# Substitutions in a minibinder against a FecR protein domain-containing protein

The target is a FecR protein domain-containing protein.

Target sequence: MRKQAVHYALVFACGCAVAIGARAADAIGVVKTVKGAVHIERAAQSVDALIGSEVYGSDRIVTGPASSVGITLRDNTLLSEGSSSVLELNHFAFNTTTHDGALDATIRRGSLAVVDGKLAKAHPEAVRFSTPTTTLGVRGTEFIIEVGDGENTR

Starting binder: QSSYREDKTIFKEDPNGNSVELEIKDGTANLLVRDKNGGVVRIREKYGDEPFPDSDEELDELVDELLEQMNQ

This is the structural model for those sequences.
């Protein structure tokens, strides 16, 4: 037979377990703008992107037709993903004191506009943007990458 | 502040059907990469207060490197 004292002890222990589970979040950025249909694929789940949604490493950000999303990373890098696009946030780390870190992102299709943040200004060699066929380092203060399929272009 | 570079276009094509075009115009660099399978990548870079950092030789090497990457 269960006891009332056991229930209270479990509630107390549950409070300790909550403290153990209170690890620091590893969000790498936040959604600032949304137009149209945008969702975040995270581990086998898909959630709608809303203004204020946190983004994490390994997230895949997907936009539909006539859709777009703006994301600000923790180093103030601005990412603007255009319509019918797939952006993978492979890795991001940024130390706010030393400005050390890394940014690795892939635009698999569609378009991505980037405005450099503190990481790229301090360590341009630590920032890479890839497409299915190419990998590019940072050369300017802002840039746009557009990836098309080859069916209509020679 | 350094002035913008004069207009420049580099176009290279390889025997496999890959091509790269780099155009520097009006303080921007426009890069157009076409792979042999018909994939297209466009990159447009804009400079803030700083001039475009790459020399003509570095731009030429960039175009060559991109052609080589496409031959995967």
């Amino acid at each position: 037979m269960r006891k009332q004292a056991v229930h209270y002890a479990l509630v107390f222990a549950c409070g300790c377990a909550v403290a153990i589970g209170a690890r620091a979040a590893d969000a790498i950025g936040v959604v600032k703008t949304v137009k149209g249909a945008v969702h975040i694929e995270r581990a086998a789940q898909s959630v709608d992107a809303l203004i204020g949604s946190e983004v994490y490493g390994s997230d895949r950000i997907v936009t539909g037709p006539a859709s777009s999303v703006g994301i600000t990373l923790r180093d103030n890098t601005l990412l603007s993903e255009g319509s019918s696009s797939v952006l993978e946030l492979n890795h991001f780390a940024f130390n706010t004191t030393t400005h050390d870190g890394a940014l690795d992102a892939t635009i698999r299709r569609g378009s991505l506009a980037v405005v450099d943040g503190k990481l790229a200004k301090a360590h341009p060699e630590a920032v890479r943007f890839s497409t299915p066929t190419t990998t590019l380092g940072v050369r300017g203060t802002e840039f746009i990458i557009e990836v098309g399929d080859g069916e209509n272009t020679r | 502040q350094s002035s913008y570079r004069e207009d420049k276009t580099i176009f290279k094509e390889d025997p496999n059907g890959n091509s790269v075009e780099l155009e520097i115009k009006d303080g921007t660099a426009n890069l157009l990469v076409r792979d042999k399978n018909g994939g297209v990548v466009r990159i447009r870079e804009k400079y803030g207060d700083e001039p475009f950092p790459d020399s003509d030789e570095e731009l030429d090497e960039l175009v060559d490197e991109l052609l080589e990457q496409m031959n995967q």

Every structure and binding outcome here comes from computational prediction, and nothing has been measured.

## G39L

G39, in the binder's fourth strand, only grazes target D149 and G150. With leucine there, the variant is a better predicted binder and becomes the running best.

L39 keeps those light contacts and also reaches target G148 and T153. Glycine has no side chain, so the gain may come from covering a little more target surface, though no firm new contact confirms this.

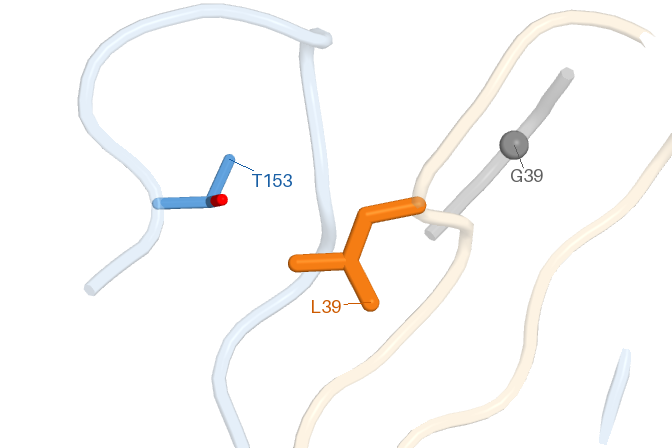
G39L near target T153, with the old binder laid onto the new pose, the old residue in gray, the new one in orange and the target in blue. Here and below, any dashes link polar atoms that lie close in one sampled model; the text counts only contacts that most of the models share.

## M70N

Asparagine replaces M70, a residue of the binder's helix that brushes target T133. The substitution is predicted to be harmful, so methionine stays.

N70 still brushes T133. Elsewhere, binder L39 gains packing against target T133, and binder E45 meets target G140 and hydrogen-bonds to its backbone. These added contacts don't explain the loss. One possibility is that asparagine, being polar and a poor helix former, supports the helix less well.

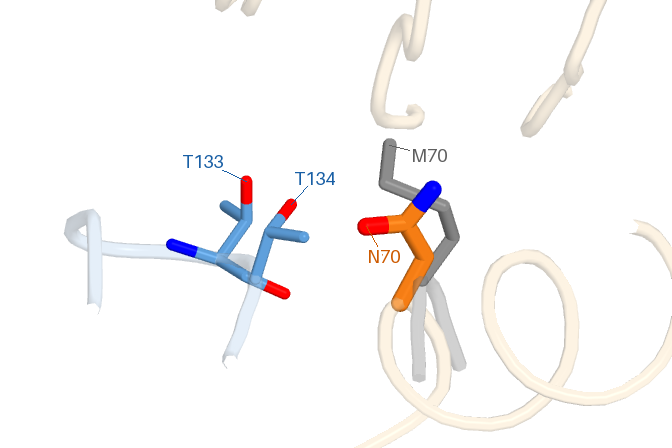
M70N beside target T133 and T134.

## Q69M

Binder Q69, also in the helix, hydrogen-bonds to the backbone of target T135. Changing it to methionine gives a poorer predicted binder than the running best.

M69 has only glancing contact with target T133, T134 and T135. Methionine has about the reach of glutamine but lacks its amide, so the missing hydrogen bond is the likely cost.

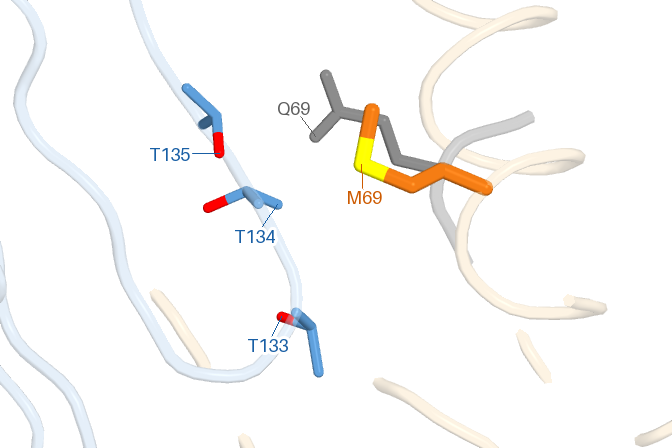
Q69M with target T133, T134 and T135.

## Q69S

This variant puts serine in place of binder Q69, the hydrogen-bond partner of target T135. It too is a poorer predicted binder, and glutamine is retained.

S69 merely skims target T133 to T135, and the salt bridge from binder D54 to target R139 also disappears. Serine can form hydrogen bonds but is probably too short to make this one. Together with Q69M, this suggests that the position needs both length and a polar tip.

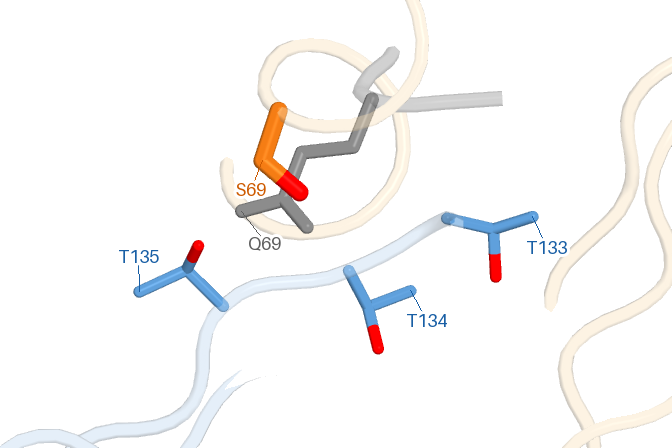
Q69S with target T133, T134 and T135.

## V41N

In the running best, V41 of the fourth strand lightly touches target T131, T134 and the stretch from I145 to G148. Asparagine here is predicted to be very harmful and is not kept.

N41 rests against target T131 and hydrogen-bonds to both T131 and T133, which shows that extra hydrogen bonds need not improve a design. An amide must shed water to enter a partly nonpolar site, and the new bonds may not repay that cost. Valine's branched side chain also suits a strand better.

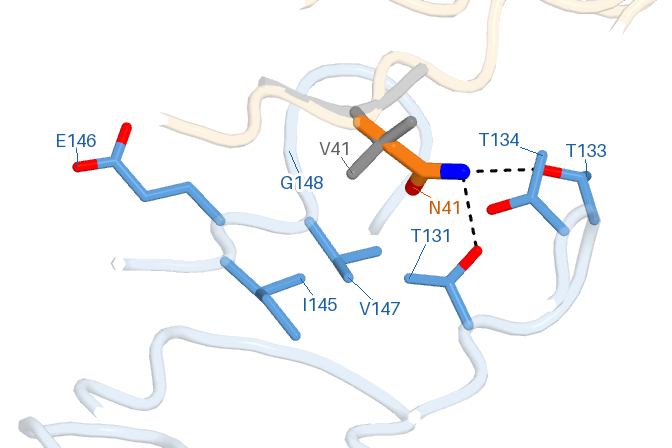
V41N among target T131, T133, T134 and I145 to G148.

## K46A

Further along the same strand, alanine replaces binder K46, which lies against target E142 and uses its backbone to hydrogen-bond with T141 and E142. The result is a far poorer predicted binder, so lysine stays.

The variant cannot be placed reliably on the target, leaving no new contacts to interpret. Alanine could in principle make the same backbone bonds, so the side chain probably matters, perhaps through its packing and its positive charge next to the acidic E142.

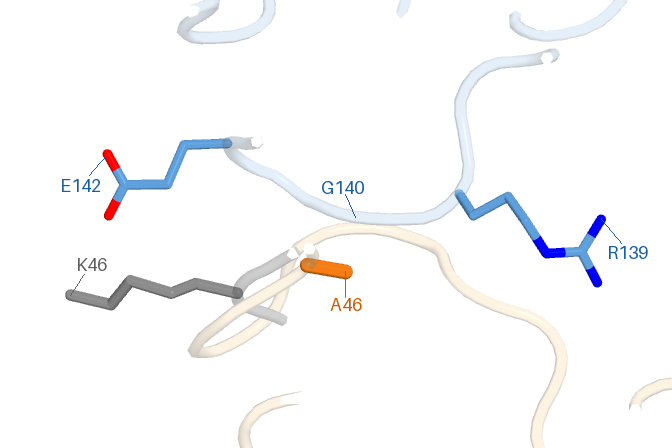
K46A laid onto the earlier design's pose, near target R139, G140 and E142.

## V33I

V33, in the binder's third strand, has no consistent contact with the target. Isoleucine at this position is predicted to be helpful, and it joins G39L in the running best.

I33 now packs against target T134. The extra carbon seems to close a small gap while preserving the branched shape that strands favor.

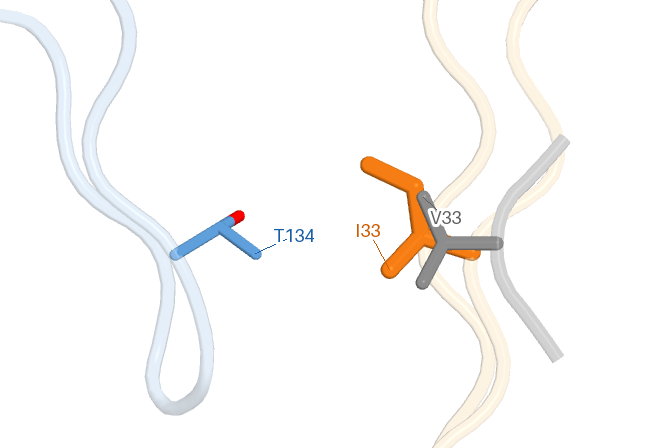
V33I next to target T134.

## E50D

Binder E50 sits in a loop, in marginal contact with target T141. Shortening it to aspartate makes a poorer predicted binder, and the running best is unchanged.

D50 has no lasting contact with the target, although binder R42 gains packing against target E146. Since the charge is the same, reduced reach or altered loop geometry may be responsible, but so faint a contact is thin evidence.

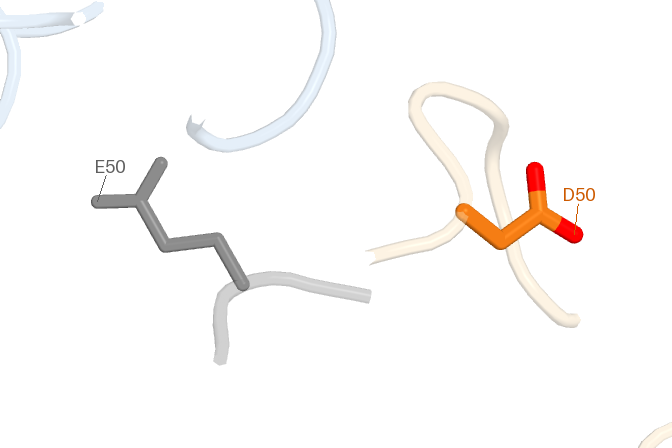
E50D with the old binder laid onto the new pose and no target residue close enough to draw.

## D35A

D35, in the binder's third strand, rests against target T133. Trimming it to alanine is predicted to be harmful, so aspartate remains.

A35 hardly reaches T133, and the simplest reading is that useful packing has been lost. A charged side chain can contribute through its shape even when it forms no salt bridge with the target.

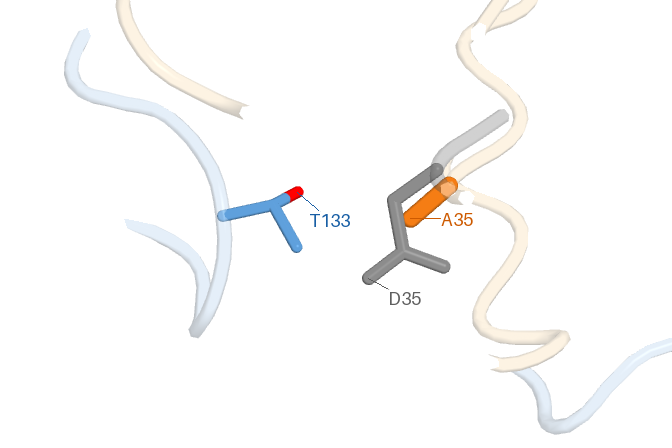
D35A next to target T133.

## E45I

Binder E45, in the fourth strand, lies against target R139 and F143 and forms a salt bridge with R139. The isoleucine variant is a better predicted binder, so E45I is carried forward with G39L and V33I.

I45 keeps both packing partners. The salt bridge is gone, as is a backbone hydrogen bond between binder G38 and target G150. A nonpolar, strand-favoring residue probably suits the ring of F143 and the hydrocarbon part of R139 well enough to outweigh those losses. R139 also still has binder D54 as a charge partner.

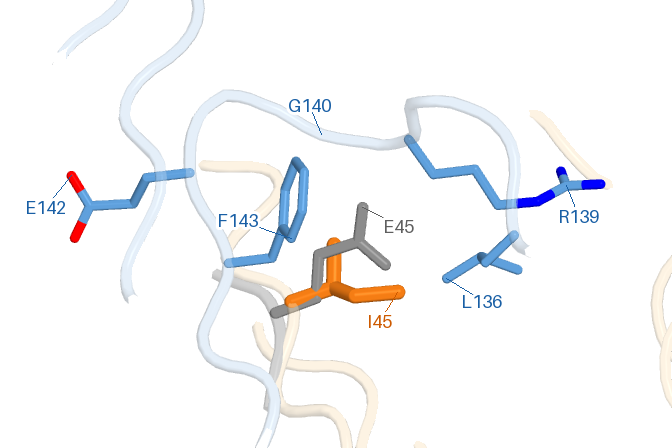
E45I among target L136, R139, G140, E142 and F143.

## R44P

Proline replaces binder R44, a fourth-strand residue whose backbone hydrogen-bonds to that of target I144. This variant is a much poorer predicted binder and is set aside.

No dependable bound arrangement emerges for it. Proline lacks a backbone NH, and its ring restricts the chain's shape, so it probably disrupts the pairing between binder and target strands. The result says little about whether arginine itself is needed.

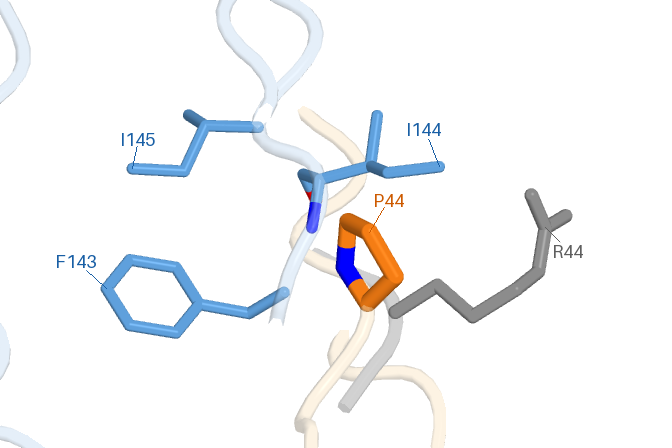
R44P laid onto the earlier design's pose, alongside target F143, I144 and I145.

## R42M

Binder R42, on the same strand, pairs backbone to backbone with target E146. Methionine is predicted to be harmless but no improvement, so the running best keeps arginine.

M42 preserves the hydrogen bond and adds packing against E146. The starting design has a salt bridge between R42 and E146, but the running best does not, which fits the idea that the backbone matters more than the charge here.

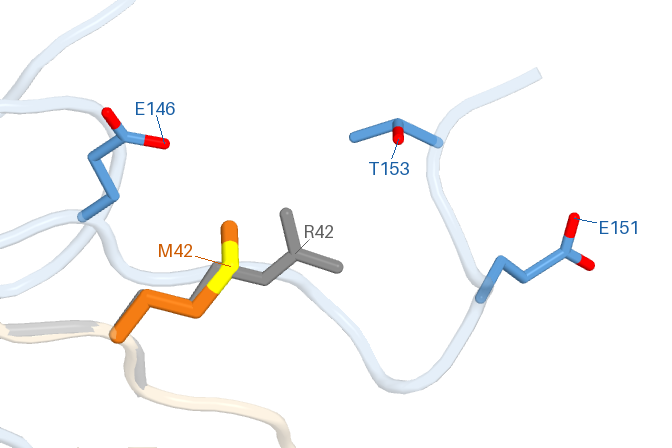
R42M with target E146, E151 and T153.

## I43V

I43, in the middle of the binder's fourth strand, nestles against target L136 and I145. With valine instead, predicted binding is about the same, and the substitution is not adopted.

V43 contacts the same two residues, while binder L39 picks up packing against target V147. This hydrophobic patch appears to accept either branched side chain.

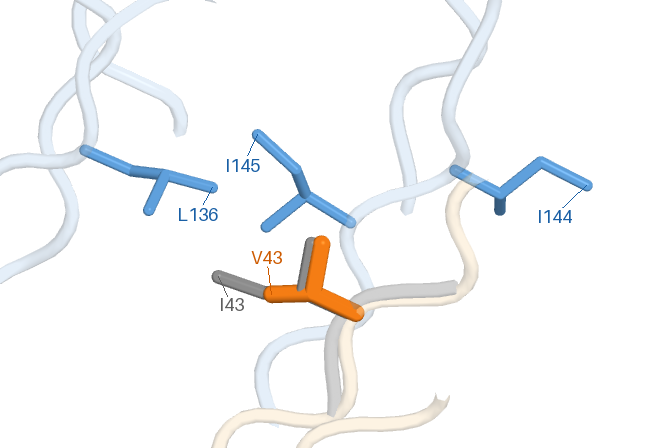
I43V with target L136, I144 and I145.

## R34Q

Glutamine takes the place of binder R34, a third-strand residue that just reaches target E151. The variant is neither a better nor a poorer predicted binder, so arginine stays.

Q34 makes no regular contact with the target. Despite their opposite charges, R34 and E151 apparently contribute little as a pair.

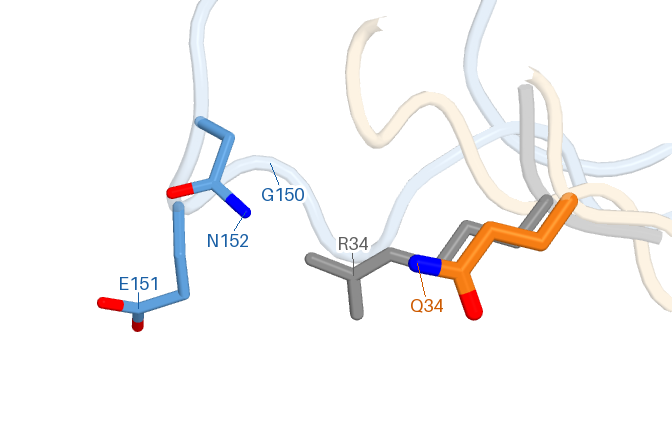
R34Q near target G150, E151 and N152.

## E21D

E21, in the binder's second strand, has no stable contact with the target. Swapping it for aspartate is predicted to be neutral and leaves the running best as it is.

D21 does not engage the target either. A change that conserves charge outside the interface presumably has little to disturb.

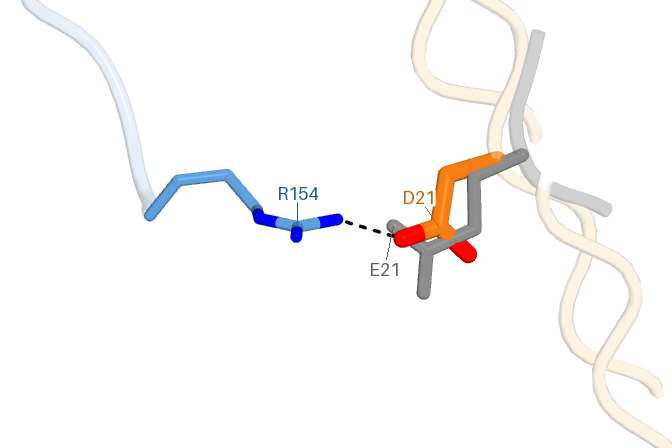
E21D with target R154.

## L32A

Binder L32 lies in the third strand and makes no sustained contact with the target. Alanine here is predicted to be harmless, though it brings no gain and is not carried forward.

A32 likewise stays clear of the target. Neighboring side chains in a strand point to opposite faces, which may explain why size matters at binder position 33 but seems unimportant at 32.

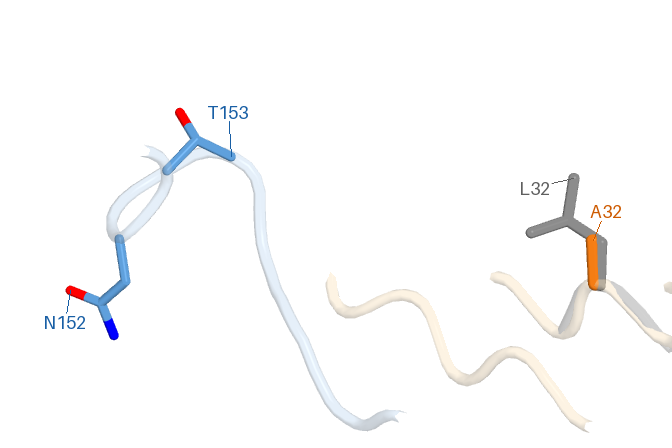
L32A with target N152 and T153.

## G39L+V33I+E45I

The best design overall carries G39L+V33I+E45I. It is a far better predicted binder than the starting design, and its interface is modelled with confidence.

Final binder: QSSYREDKTIFKEDPNGNSVELEIKDGTANLLIRDKNGLVVRIRIKYGDEPFPDSDEELDELVDELLEQMNQ

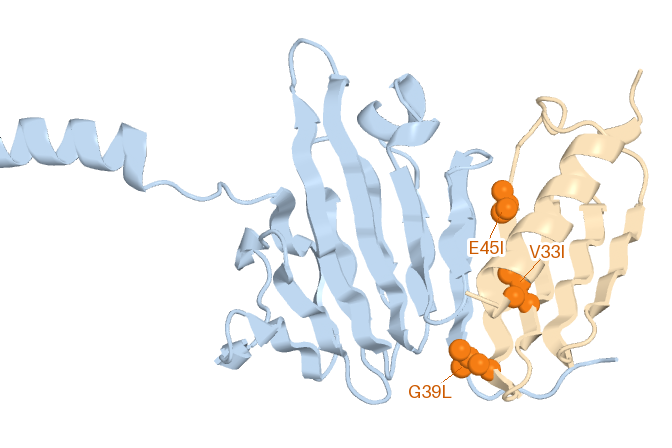
The whole final complex, with the target in pale blue, the binder in pale orange and the side chains of G39L+V33I+E45I as orange spheres.

## What this target wants from a binder

The predictions favor a binder strand that pairs with the target strand running from T141 to G148. Binder V40, R42 and R44 form backbone hydrogen bonds with target G148, E146 and I144, respectively, and binder K46 does so with T141 and E142. Position 42 accepts methionine as readily as arginine. At 46, lysine is strongly preferred to alanine, and in the final model it both packs against target E142 and forms a salt bridge with it.

Between those positions, the binder's side chains are best kept nonpolar. In the final model, L39 covers target P132 and T133, V41 meets T131 and V147, I43 sits on L136 and I145, and I45 lies against R139 and F143. Valine serves about as well as isoleucine at 43.

The target's T133 to T135 stretch favors side chains long enough to reach it: binder I33 and L66 against T134, D35 against T133, and the amide of Q69 at the backbone of T135. Binder L62 and D54 add packing and a salt bridge at target R139, although neither is varied here.

The predictions most strongly disfavor proline within the pairing strand at binder position 44, asparagine at 41 and alanine at 46. They also count against removing the amide at 69, trimming 35 to alanine, and the substitutions M70N and E50D. Binder positions 21, 32 and 34 tolerate the changes tried, so they look like the safer places to vary the sequence.